# Fitting a minibinder to L1c

How does a small helical protein grip a surface that is partly oily, partly polar and partly acidic? That is the problem posed by this site on L1c from Saccharomycetales, where exposed aromatic and aliphatic side chains lie near a tail rich in carboxylates. Nonpolar groups gain from burial, while polar groups need partners to replace the water they give up.

The target sequence: MAPNTSRKQKITKTFTVDVSSPVENGVFDPAAYAKYLIDHIKVEGAVGNLGNAVTVQENGSVVTVVSTTKFSGKYLKYLTKKYLKKNQLRDWIRFVSTKTNEYKLSFYQVTPEDEEEDEE

The starting binder, 64 residues long: SKEEIQEIVIAILKLIVALKTSKNKRKIYEEIRRYVRRLRRYRRLRRKFMRMLRRILREIRRED

Predicted complex (target, then binder):
Amino acid sequence: MAPNTSRKQKITKTFTVDVSSPVENGVFDPAAYAKYLIDHIKVEGAVGNLGNAVTVQENGSVVTVVSTTKFSGKYLKYLTKKYLKKNQLRDWIRFVSTKTNEYKLSFYQVTPEDEEEDEE
Amino acid sequence: SKEEIQEIVIAILKLIVALKTSKNKRKIYEEIRRYVRRLRRYRRLRRKFMRMLRRILREIRRED
């Protein structure tokens, strides 16, 4: 059996993406997003190589990535933006950090009508 | 108001998502156009939606 302590402390990071807003509005499929992450996360330079190093789960409207390998919020943001672009949502949905390793998807906030008045 | 425009933006997005998979694309497209006309003062938003629509329509036409 594996010892209670690792040979060296392994670093486990958990990242969450709250996708409830676009899901409630019917423009986002968390299962498809999770599948995209599974298919596109590279481990040791290769996609499809997650093994036990990276786990992606969707739980209702929260998608969770658990990683014991090199994986960053910046990398998650990159993949998420690619996914949104593939689905033509990149201009309408923003990836926003709420705190360390916790994120949400929110809709583009409409600019004030003042922008048209500035066109004089 | 901004709240009304925000609701219109979201309504259009829902229709565009439905357009990709719907068998009655003409009816959905006409509804999208009605909503887009309600964004007259928001030229930037209208242009963003028209670009998105053009891309989706090109994808649909290629399947023909």

Every structure and binding effect here comes from computation, with nothing measured. Each trial alters the binder's running best, initially the starting design, and is compared with it.

## 1. Ile5Tyr

Ile5, in the binder's first helix, rests against the target's Val110. If Ile5Tyr went in, would the complex be more or less stable?

Result: Less stable, by prediction, so the change is dropped. Tyr5 still meets Val110, but the binder shifts, and contacts are lost, including Gln6's hydrogen bond to the Val110 backbone. The ring is probably too bulky here.

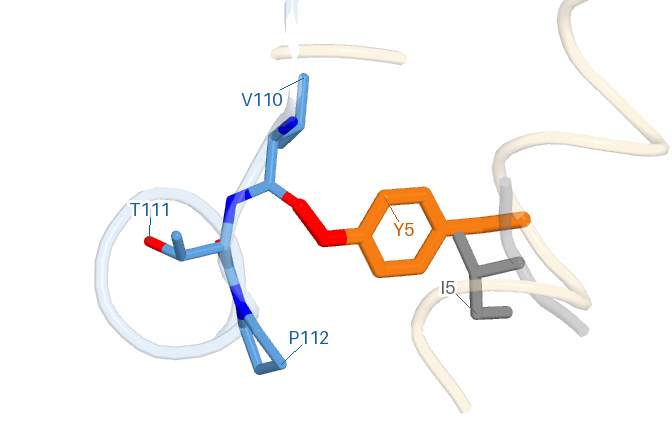
Ile5Tyr near the target's Val110, Thr111 and Pro112, with the old side chain gray, the new one orange and target residues blue. Throughout, dashed lines are the polar contacts of just the one model drawn; the discussion ignores those that don't recur across predictions.

## 2. Arg41Met and Glu59Gln

Arg41, in a binder loop, grazes the target's Glu116, while Glu59, in the third helix, grazes Gln88. Does this variant hold onto the target as well as before?

Result: No, it is predicted to hold less well, and is set aside. Met41 brushes Glu117 and Asp118, Gln59 stays marginal, and the binder's Tyr42 leaves Val110. Removing a positive charge beside the acidic tail may hurt, but neither change is isolated.

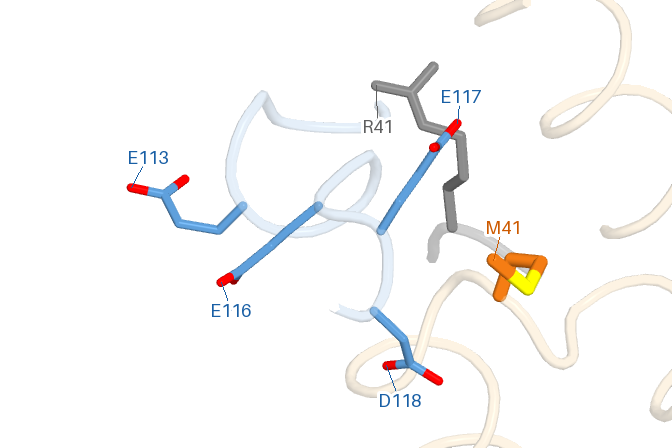
Arg41Met near the target's Glu113, Glu116, Glu117 and Asp118.

## 3. Lys2Tyr and Phe49Leu

Lys2, in the first helix, touches the target's Pro112, and Phe49, in the third, lies against Trp92. Were this variant built, would it beat the running best at binding?

Result: Most likely, yes; predicted binding improves, and both changes are carried forward. Tyr2 keeps Pro112 and adds a hydrogen bond to Glu115, while Leu49 stays on Trp92. The binder's Arg51 also gains a salt bridge to Asp91, and Arg55 reaches Gln88. Tyrosine plausibly offers a face for the proline and a hydroxyl for the carboxylate, though leucine may share the credit.

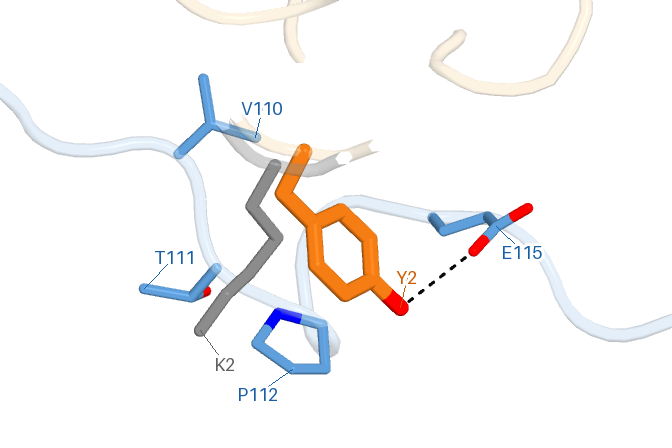
Lys2Tyr near the target's Val110, Thr111, Pro112 and Glu115.

## 4. Val17Leu and Leu45Phe

Val17, in the first helix, touches the target's Val27. Leu45, in the third, contacts Tyr108, Val110 and Asp114. Do these changes improve binding?

Result: No, predicted binding is far worse, and both are discarded. Leu17 additionally reaches Leu89, but Phe45 keeps only Asp114. The binder shifts, costing Tyr2 its hold on Pro112 and Glu115, and Gln6 its bond to the Tyr108 backbone. Either larger side chain could be pushing it out of place.

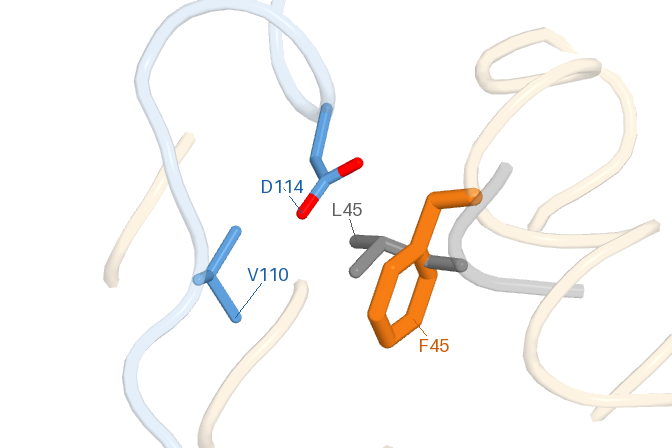
Leu45Phe near the target's Val110 and Asp114, with the old binder laid onto the new pose.

## 5. Val9Ile

Val9, in the first helix, sits against the target's Trp92. With Val9Ile, would the complex be more or less stable?

Result: Much more stable in the prediction, making this the running best. Ile9 has the same partner. The binder's Tyr42 regains Val110 as Leu45 leaves it, and Lys48 loses a hydrogen bond to the Asp91 backbone. These exchanges hardly explain so large a gain; the extra carbon probably fills space beside the tryptophan ring.

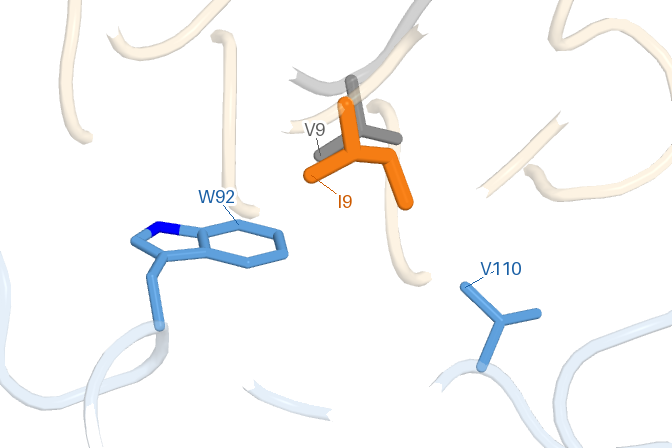
Val9Ile near the target's Trp92 and Val110.

## 6. Ile10Val and Lys14Met

In the first helix, Ile10 contacts the target's Asn25 and Phe107, while Lys14 skims Asn25 and Val27. Does the variant hold on as well as before?

Result: No, its predicted hold is far weaker, and the running best stands. Val10 keeps both partners, Met14 remains peripheral, and the binder's Leu45 loses Trp92. The contacts leave the size of the loss unexplained, and either change could be responsible.

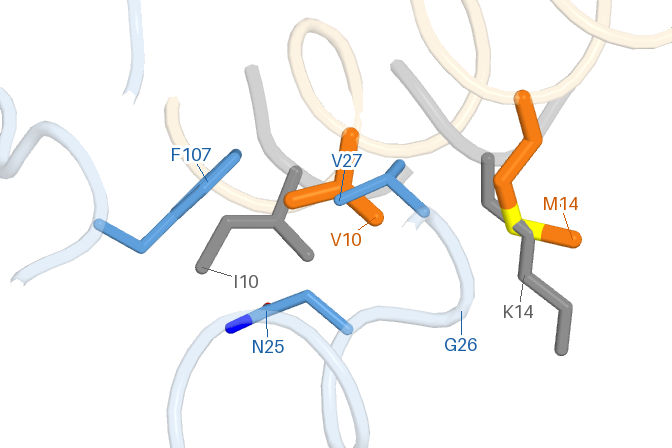
Ile10Val and Lys14Met near the target's Asn25, Gly26, Val27 and Phe107.

## 7. Leu49Phe

Leu49 lies against the target's Trp92, and this change restores the starting residue. Would the variant outdo the running best?

Result: Probably not; it is predicted to fall far short, so leucine stays. Phe49 still touches Trp92, while the binder's Arg55 loses Gln88. With Ile9 also against the tryptophan, a rigid ring may crowd a space that leucine fits. Aromatic partners are not automatically best for an aromatic residue.

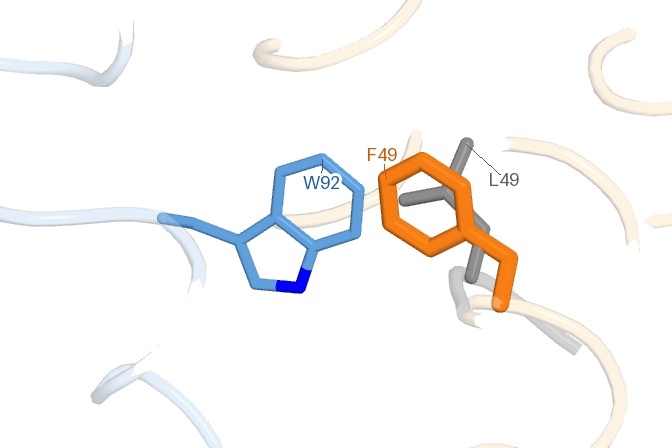
Leu49Phe beside the target's Trp92.

## 8. Tyr42Lys and Arg55Thr

Tyr42, in the loop, contacts the target's Val110, Asp114 and Glu115. Arg55, in the third helix, leans on Gln88. Does this pair improve binding?

Result: No, it makes predicted binding much worse and is dropped. Thr55 retains Gln88, but Lys42 trades the tyrosine's partners for Asp118. The binder's Tyr2 and Arg41 lose their bonds to Glu115, although Arg44 gains a salt bridge to Glu117. The ring may help organize the tail in a way charge cannot, but Thr55 could also contribute to the loss.

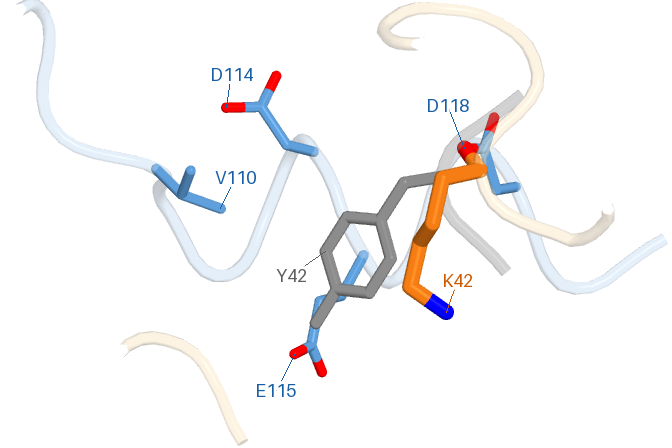
Tyr42Lys near the target's Val110, Asp114, Glu115 and Asp118.

## 9. Ile5Thr

Ile5 still rests on the target's Val110. If threonine replaced it, would the complex be more or less stable?

Result: About equally stable, as computed, and isoleucine is retained. Thr5 keeps the Val110 contact. Set beside the tyrosine trial, this suggests that a compact, branched shape matters more here than being wholly nonpolar.

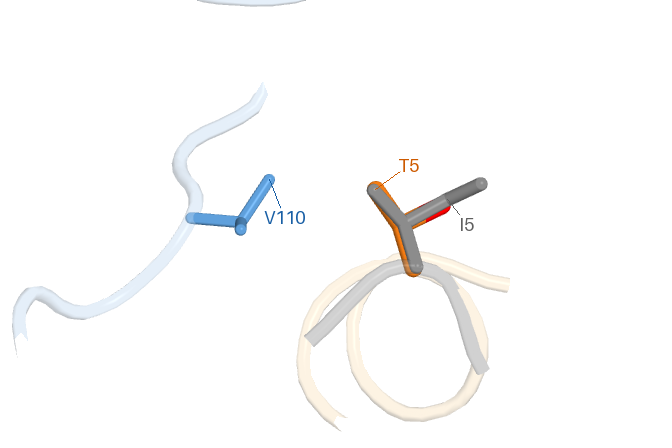
Ile5Thr beside the target's Val110.

## 10. Leu45Gln and Arg51Thr

In the third helix, Leu45 now touches the target's Trp92, Tyr108 and Asp114, while Arg51 only brushes Asp91. Does the variant hold on as well as before?

Result: Yes, about as well by prediction, leaving the running best unchanged. Gln45 gives up the aromatic contacts but hydrogen-bonds to Asp114, and Thr51 has no lasting partner. The new bond may offset the lost packing.

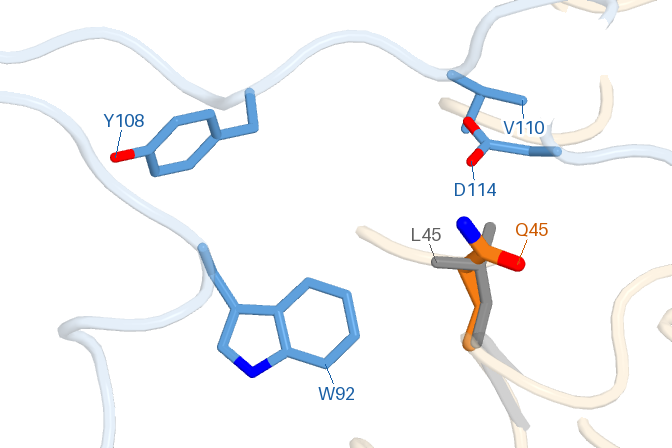
Leu45Gln near the target's Trp92, Tyr108, Val110 and Asp114.

## 11. Gln6Trp and Leu49Val

Gln6, in the first helix, lies against the target's Gln109 and Val110 and hydrogen-bonds to the backbone of Tyr108 and Val110. Leu49 touches Trp92. Would this variant beat the running best?

Result: Probably not; its predicted binding is far poorer, and it is discarded. The binder cannot be placed reliably, so no new contacts can be read. Tryptophan lacks glutamine's amide, and valine may be too short to cover Trp92; either could matter.

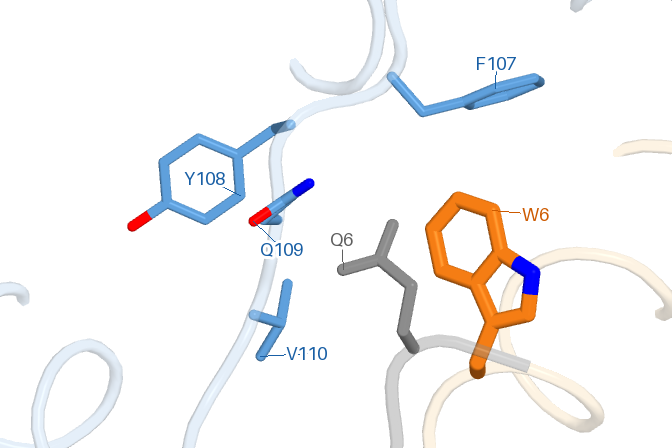
Gln6Trp near the target's Phe107, Tyr108, Gln109 and Val110.

## 12. Lys14Met and Val17Trp

The binder's Lys14 lightly touches the target's Asn25 and Val27, and Val17 sits against Val27. Do these changes improve binding?

Result: No, predicted binding worsens, and neither is kept. Met14 settles against Asn25, and Trp17 reaches Val27, Asn87 and Leu89. Wider contact evidently need not mean better fit. Both Met14 and a larger residue 17 have appeared in earlier losses, so blame remains uncertain.

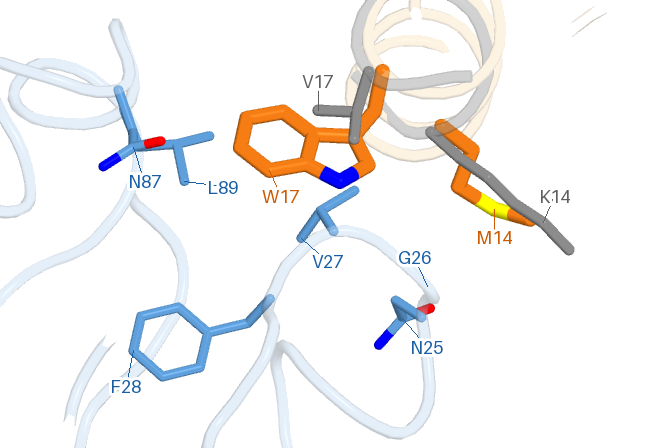
Val17Trp and Lys14Met near the target's Asn25, Gly26, Val27, Phe28, Asn87 and Leu89.

## 13. Ile10Val and Arg41His

Ile10 contacts the target's Asn25 and Phe107. Arg41 now forms salt bridges with Glu115 and Asp118, and its backbone hydrogen-bonds to that of Glu116. With both changed, would the complex be more or less stable?

Result: About equally stable in the model, so the running best stays. Val10 keeps its partners, while His41 keeps only the backbone bond. The salt bridges seem dispensable, perhaps because water competes for them. Valine's apparent harmlessness also points toward Lys14Met in trial 6, without proving it.

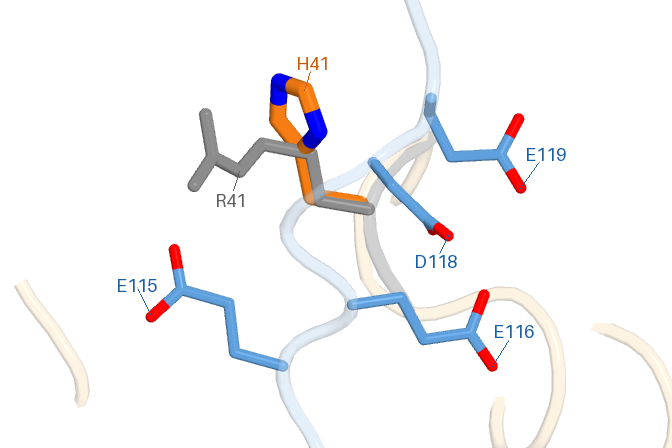
Arg41His near the target's Glu115, Glu116, Asp118 and Glu119.

## 14. Gln6Asn and Arg55Leu

The binder's Gln6 bonds to the target's backbone at Tyr108 and Val110, and Arg55 leans on Gln88. Does this variant hold on as well as before?

Result: Yes, and it is predicted to hold better, so both changes are carried forward. Asn6 keeps the Val110 backbone bond and exchanges the Tyr108 bond for one to Gln109. Leu55 lies against Gln88. The shorter amide may fit more neatly, or leucine may cover the glutamine better; the trial cannot separate them.

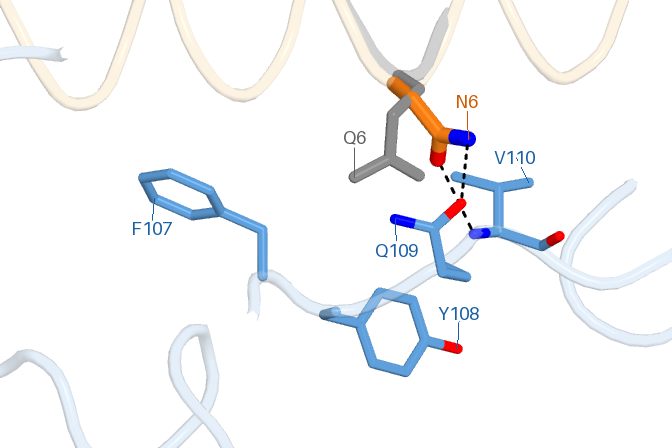
Gln6Asn near the target's Phe107, Tyr108, Gln109 and Val110.

## 15. Glu4Ala and Leu45Ile

Glu4, in the first helix, has no persistent target contact, while Leu45 meets the target's Trp92, Tyr108 and Asp114. Would this variant surpass the running best?

Result: Probably not; they are predicted to be even, and the changes are left out. Ala4 also stays clear of the target, and Ile45 loses only Tyr108. As the glutamine variant suggested, that contact appears to contribute little.

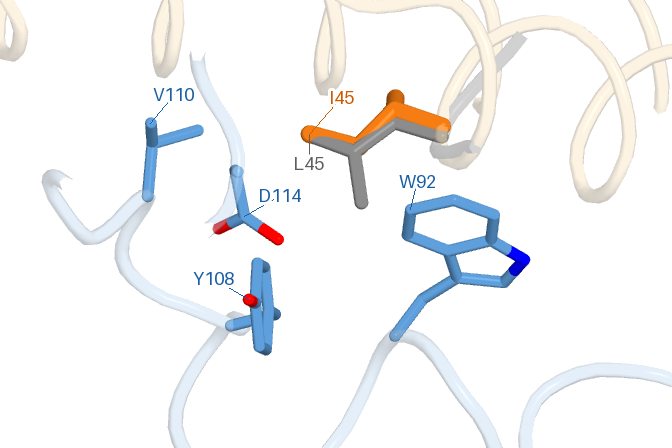
Leu45Ile near the target's Trp92, Tyr108, Val110 and Asp114.

## 16. Tyr2Leu and Leu49Glu

The binder's Tyr2 rests on the target's Pro112 and hydrogen-bonds to Glu115, while Leu49 covers Trp92. Does this pair improve binding?

Result: No, predicted binding is far worse, and the pair is dropped. No dependable arrangement of the complex emerges. Leucine cannot supply tyrosine's hydrogen bond, and burying glutamate against tryptophan should be costly, but their separate effects are unknown.

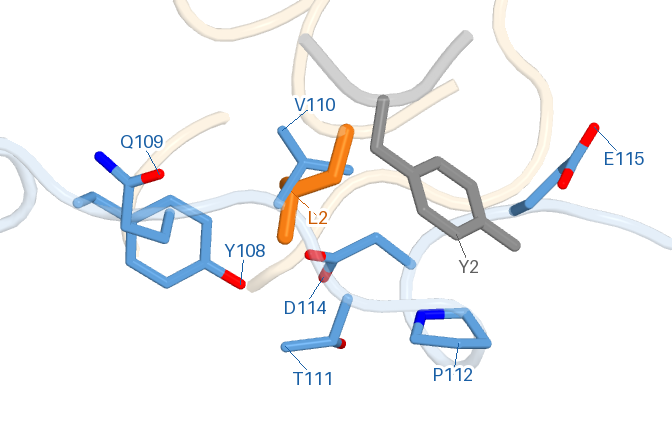
Tyr2Leu near the target's Tyr108 through Pro112, Asp114 and Glu115, with the variant laid onto the earlier design's pose.

## What this target wants

The overall best comes from trial 14 and carries Lys2Tyr, Gln6Asn, Val9Ile, Phe49Leu and Arg55Leu. Its interface is modelled with confidence, and it is predicted to bind far better than the starting design.

The final binder: SYEEINEIIIAILKLIVALKTSKNKRKIYEEIRRYVRRLRRYRRLRRKLMRMLRLILREIRRED

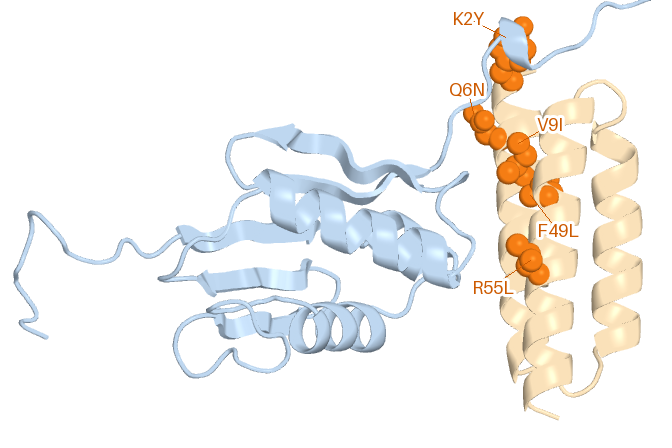
The final complex, with the target pale blue, the binder pale orange and side chains that differ from the start as orange spheres.

Above all, the predictions favor well-fitted aliphatic side chains around the target's Trp92. Ile9 and Leu49 each have support from a single-change trial. The binder's Leu13, never varied, also contacts Trp92 and Phe107, while Ile10 and Val17 extend the interface to Asn25 and Val27.

Along the target's Gln109 to Glu115, the favored binder offers a compact branched residue at 5, an amide at 6 and tyrosines at 2 and 42. Leu55 meets Gln88, and Lys14 seems worth keeping. Apart from position 5, these preferences rest on paired changes and are less certain. Positions 4, 10, 45 and 51 tolerate some variation, and even the salt bridges at 41 appear optional.

The predictions argue against aromatic bulk at binder positions 5 and 49. More tentatively, they discourage larger residues at 17, rings at 6 and 45, and valine or glutamate at 49.